The target is the catalytic subunit of molybdopterin synthase from a Gammaproteobacteria bacterium.

Target sequence: MHIKICPEAFNPWSEVADYPTHSKMKPGSYGACSVFVGFMRDFNLGDKVRCMELEHYHGMTEKLLTEHAEKVNQQYDLAELLIMHRVGMIYPQDPIVLVAAWSAHRAEAFDGCRDMMEYLKAKATFWKRESLEDSEDQRWVDNRKAMS

Starting minibinder sequence: SNMTRRERRIEQLMREAKENAPVMMEYLRKNPDVTAEELENYIRIVKEFKEIMILAGDYESAEEFQRIIEIIEERLRRL

Predicted structure:
């Protein structure tokens, strides 16, 4: 399995397509792959969101995520598990999370992917701040407008 | 209004800070080999938690986060 915290934008579709060719997964060992991709929306809690800054707890986030991913891999007898999570300055439409689970049969792929996503949503240790431009908090600026 | 929008964002940030802090403190308790760089990262994040509580007027929670900062700083000094 592979887990990556990504400080820069990534293409989830190419990552999923390329992963089997770079993994030690045996040819013909899987009959299913379940993929979830989460994106940053331009709207949250009734507000337009211009950007988000996402941080992780260095060492802790990776270790806790790895421990849960190992449990998911064993519990669902997965052939492989790929997890990529974006951090840093994130803009609307950017991919935030990729979970791809390979297994012999579809049920385990669906269940492993869902279990992993529920962990990422509820338990994974990320710190997220959306733009608070109206609050005069100067740490949050809409960088997309400044860069265009 | 901008106040209503701001209040929803602040409430979300407060909730996330209060959920994250116990997980971090439990991790620190269980993991004696946490590095200085990692502790400095955690201190910076908890300082942001404190700032959000002050912004929200939740001074009790801000003081609780200040105590957490001091605990992590003491651990950093003992490395």

All structures and outcomes here come from computational predictions assessed at the binding interface, not from measurements.

## Candidate 1: N2K/R44Y/E48W

What happens when N2K/R44Y/E48W is applied to the starting binder, our first baseline? Predicted binding is reduced. On binder helix 2, W48 lies along target residues W127 to E130, and Y44 hydrogen-bonds to target R129. However, the original salt bridges are gone: binder R44 to target E55, and binder E48 to target R129. These charge pairs may be worth more than the added aromatic surface. Position 2 stays out of steady contact.

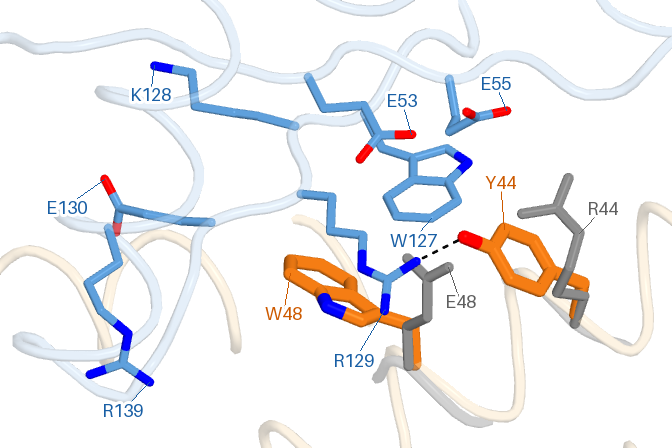
E48W and R44Y near target E55, W127 and R129, with old side chains gray, new ones orange and target residues blue. In every panel, a dashed line is a polar contact in that particular model; the text follows the consensus of the predictions, so the two can differ.

## Candidate 2: E16H/A17P/E48K

How does the binder respond to E16H/A17P/E48K? Predicted binding is greatly reduced, and the binder can no longer be placed reliably. With no trustworthy contacts, we can only infer causes: proline may disrupt helix 1 where it meets target W127, and K48 puts a positive charge where glutamate paired with target R129.

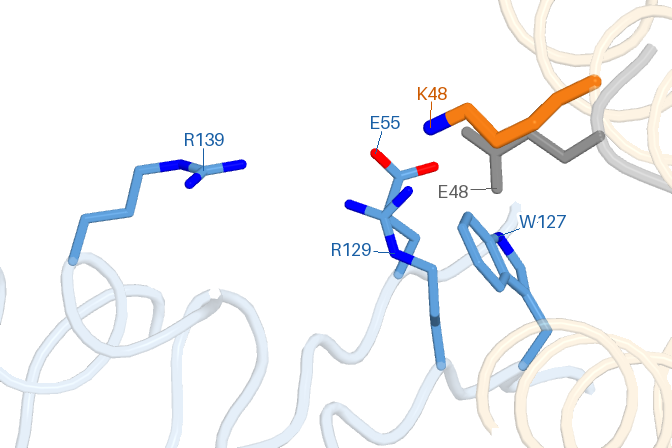
E48K with target E55, W127, R129 and R139.

## Candidate 3: Q12E

Does adding a negative charge to helix 1 with Q12E matter? Predicted binding is essentially unchanged. Binder Q12 only grazed target K128. E12 forms a salt bridge with target K145 but also sits near the negative D142, so attraction and repulsion may cancel.

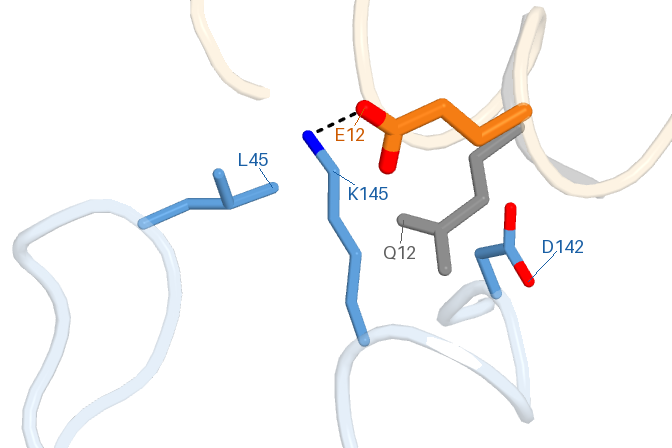
Q12E near target D142 and K145, with the old binder overlaid on the new pose.

## Candidate 4: R6K/R8L/E38R

What comes of R6K/R8L/E38R, spread over both helices? The combination reduces predicted binding. Binder position 6 loses a faint touch with target D134, position 8 has no steady partner either way, and R38 keeps the contact with target H58 while adding G59. These small differences do not explain the decline.

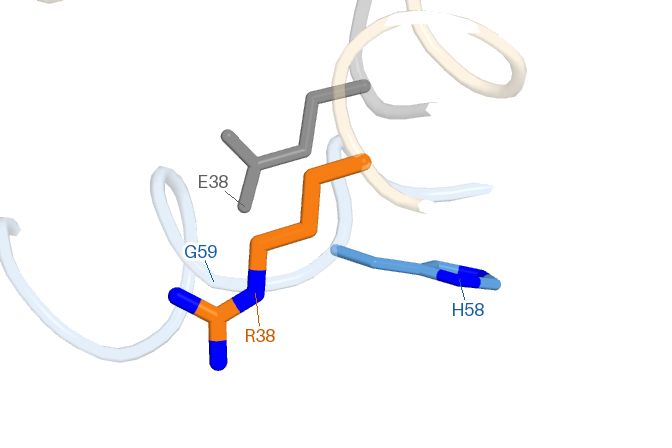
E38R beside target H58 and G59.

## Candidate 5: M14K

Is anything altered by M14K in helix 1? Predicted binding stays about level. Neither side chain has a steady target contact, which probably explains the tolerance. Elsewhere, binder N20 reaches target A124 and binder F49 reaches target Y57, with no evident benefit.

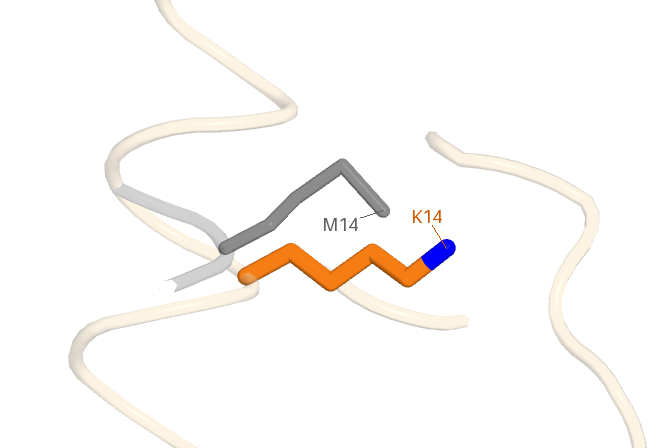
M14K, with no target residue near enough to show.

## Candidate 6: A17K

What if A17K puts a long, charged side chain in helix 1? Predicted binding is reduced. The small alanine rested against target W127, whereas lysine only skims it. The binder repositions and gains some contacts, but its L13 and I52 lose their packing with W127, and its E48 loses a hydrogen bond to it. Lysine seems to fit poorly beside this aromatic ring.

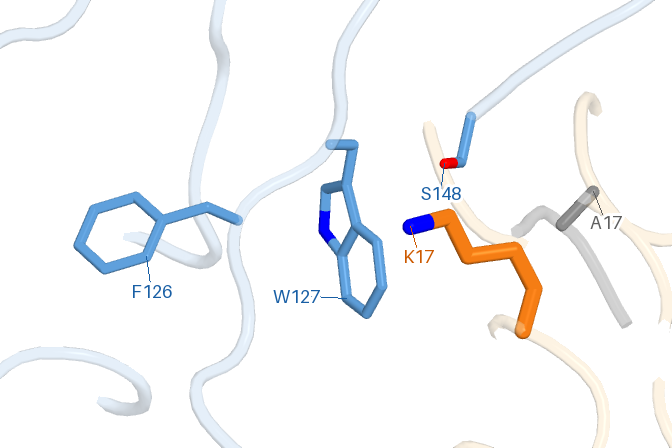
A17K near target F126 and W127.

## Candidate 7: R8H/E16Y/Y42F

How does R8H/E16Y/Y42F, with a ring at each position, compare? There is a large reduction in predicted binding. The binder settles differently, with H8 brushing target L45 and Y16 meeting target F126 and W127. On helix 2, F42 still touches target Y57 and M60, but without tyrosine's hydroxyl, the hydrogen bonds to the backbone of target H58 and M60 are lost. That is a plausible cause, though Y42F is not tested alone.

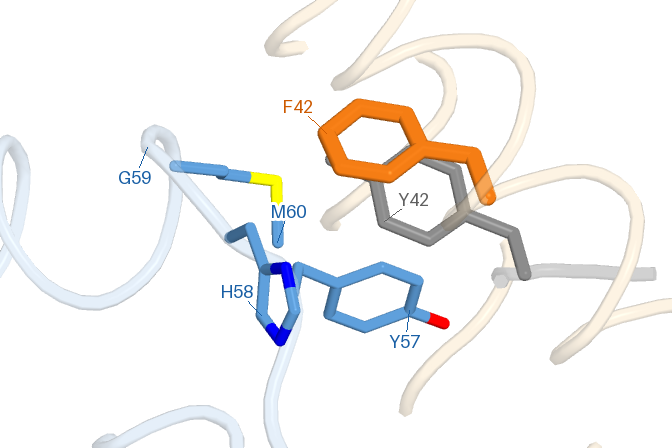
Y42F beside target Y57, H58, G59 and M60.

## Candidate 8: Q12S/E37R/E51L

Where does Q12S/E37R/E51L leave the design? Predicted binding is about the same. In a shifted arrangement, binder L51 gains contacts with target N143, R144 and M147. Meanwhile, R37 gives up glutamate's hydrogen bond and packing with target H58, and S12 has no steady partner. The gains and losses may offset each other, or all may be minor.

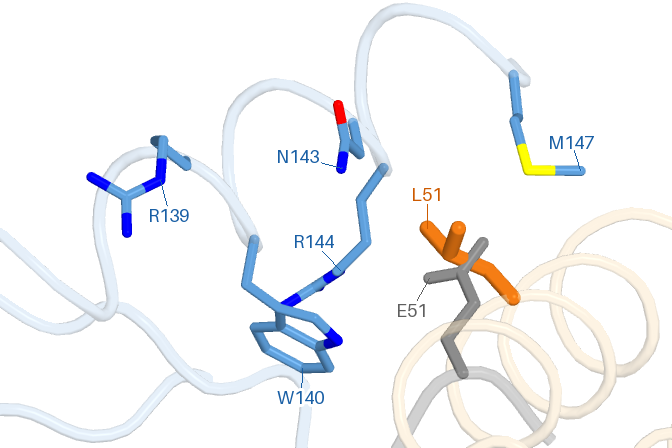
E51L near target N143, R144 and M147.

## Candidate 9: L13I/E16W/V23T

What does reshaping helix 1 with L13I/E16W/V23T do? It leaves predicted binding roughly unchanged. W16 spreads over target Y57, T125, F126 and W127 and hydrogen-bonds to the F126 backbone. But as the binder moves, I13 keeps only a light touch on W127, binder A17 loses its packing there and binder E48 its hydrogen bond. T23 remains marginal. The tryptophan may simply trade one set of contacts for another.

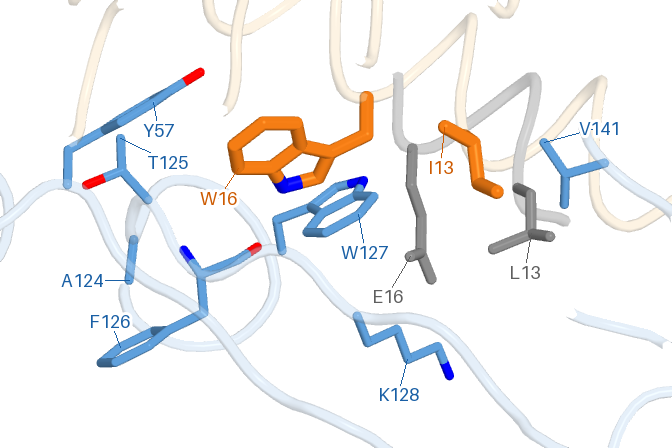
E16W and L13I with target Y57, T125, F126, W127 and K128.

## Candidate 10: R9Y/Q12R/M24L

And what of R9Y/Q12R/M24L, also on helix 1? Predicted binding is improved, and this candidate becomes the baseline. Binder R9 hydrogen-bonded to the backbone of target S131 and lay against L132. With the binder repositioned, Y9 bonds to the backbone of target E130 and rests against E130 and V141. R12 adds a salt bridge to E130, despite the like charge of target K128 nearby, while L24 retains methionine's contacts with target Y57 and M60. Engaging E130 through both backbone and side chain may be what helps, but no substitution is isolated.

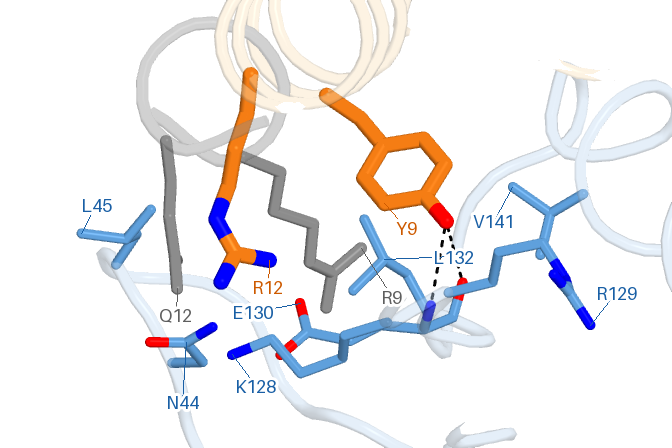
R9Y and Q12R near target K128, E130, L132 and V141.

## Candidate 11: R6W/R44S/I45V

Starting from this new baseline, what follows from R6W/R44S/I45V? Predicted binding is sharply reduced. Binder W6 gains packing with target D137, W140 and V141. On helix 2, however, S44 loses the salt bridge to target E55, and the shorter V45 still reaches target Y57 but no longer W127. These losses are the likelier explanation, although the three effects cannot be separated.

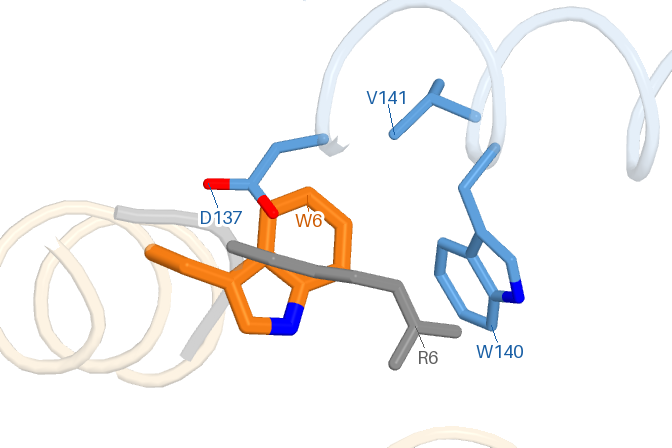
R6W beside target D137, W140 and V141.

## Candidate 12: N41S

Does shortening a polar side chain in helix 2 with N41S make a difference? Predicted binding is reduced. Binder N41 lay against target H58 and hydrogen-bonded to its backbone. Serine hardly reaches H58, and binder E37 also loses contact with it. Asparagine's longer reach appears to matter for holding this target loop.

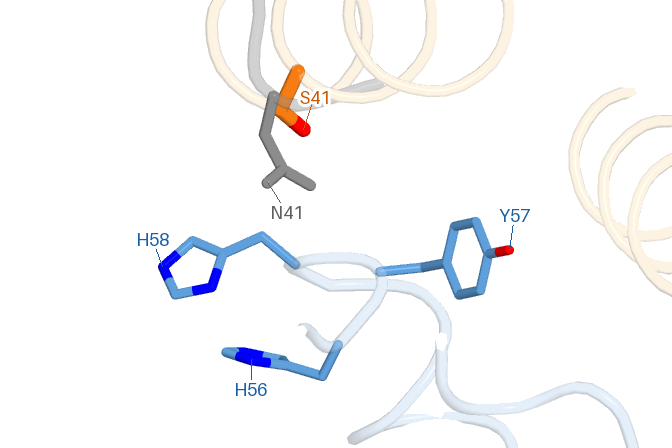
N41S beside target H56, Y57 and H58.

## Candidate 13: F49Q

What happens when F49Q exchanges an aromatic ring for an amide in helix 2? This improves predicted binding, and Q49 joins the baseline. Like phenylalanine, glutamine lies against target W127, but it also hydrogen-bonds to target Y57. The site seems to suit a side chain that can both pack and satisfy a polar neighbor. Binder A17 also regains its contact with W127 and binder V23 meets target T125, while binder E37 lets go of target H58.

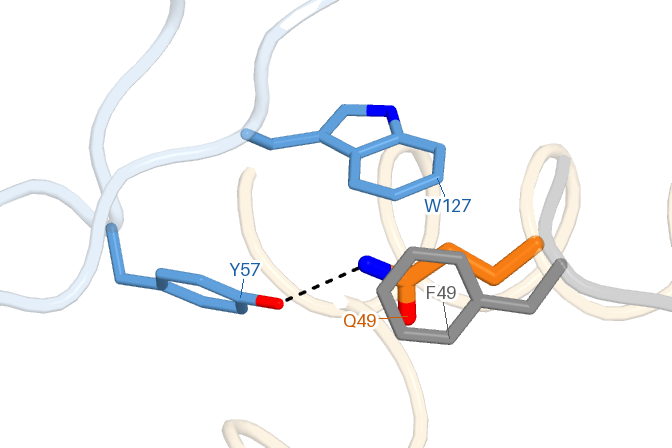
F49Q with target Y57 and W127.

## Candidate 14: R6E

Does reversing a charge in helix 1 with R6E have an effect? Predicted binding is effectively unchanged. Binder R6 only brushed target D137 and W140, and E6 has no steady partner, so there was probably little to lose.

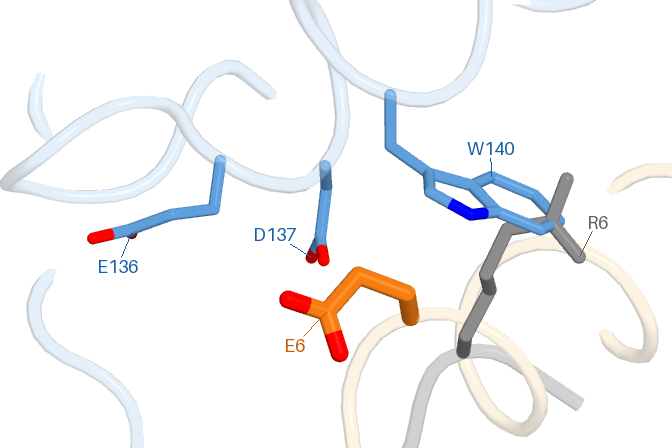
R6E near target E136, D137 and W140.

## Candidate 15: N20H

How does N20H, midway along helix 1, fare? Predicted binding shows no clear change. Histidine preserves the hydrogen bond and packing with target Y57. It loses asparagine's bond to the backbone of target F126 but adds contacts with T125 and W127, apparently an even exchange.

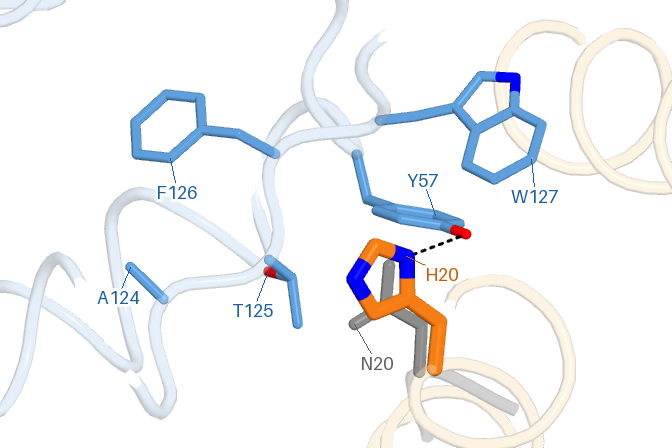
N20H with target Y57, T125, F126 and W127.

## Candidate 16: R6Y

What about an aromatic side chain at position 6, through R6Y? Again, predicted binding is about unchanged. In place of arginine's faint contacts, binder Y6 touches target A146 and hydrogen-bonds to its backbone. This contact near the target's chain end seems to add little.

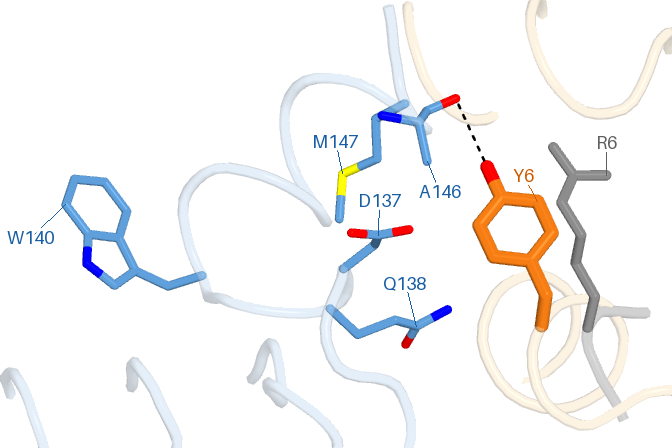
R6Y near target D137, W140 and A146.

## What this target wants

The best design carries R9Y/Q12R/M24L/F49Q. Its predicted binding is greatly improved over the start, and its interface is modelled with confidence.

Final sequence: SNMTRRERYIERLMREAKENAPVLMEYLRKNPDVTAEELENYIRIVKEQKEIMILAGDYESAEEFQRIIEIIEERLRRL

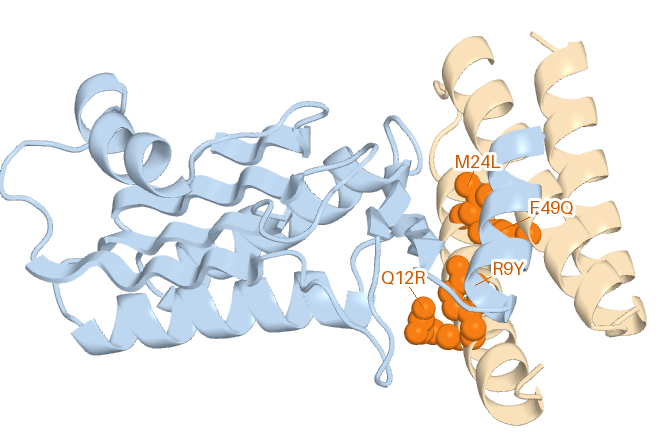
The whole final complex, with the target pale blue, the binder pale orange and side chains that differ from the start as orange spheres.

The predictions favor a close fit around target W127 and Y57. Binder L13, a small A17, L24, I45 and I52 supply nonpolar surface, while N20 (or histidine) and Q49 hydrogen-bond to Y57. Glutamine at 49 is the only improvement traced to a single substitution.

They also favor polar groups that reach the target backbone: binder N41 at H58 and, judging from combined substitutions, binder Y42 at H58 and M60 and binder Y9 at E130. The preferred designs pair charges too, with binder R12, R44 and E48 facing target E130, E55 and R129, respectively.

Avoid lysine at binder position 17 and serine at 41, each of which reduces predicted binding alone. Be wary of proline in helix 1, removing the Y42 hydroxyl, shortening I45 or breaking the salt bridges at 44 and 48, all of which occur in unfavorable combinations. Single substitutions at positions 6 and 14 make little predicted difference, and extra aromatic contact is no guarantee of improvement.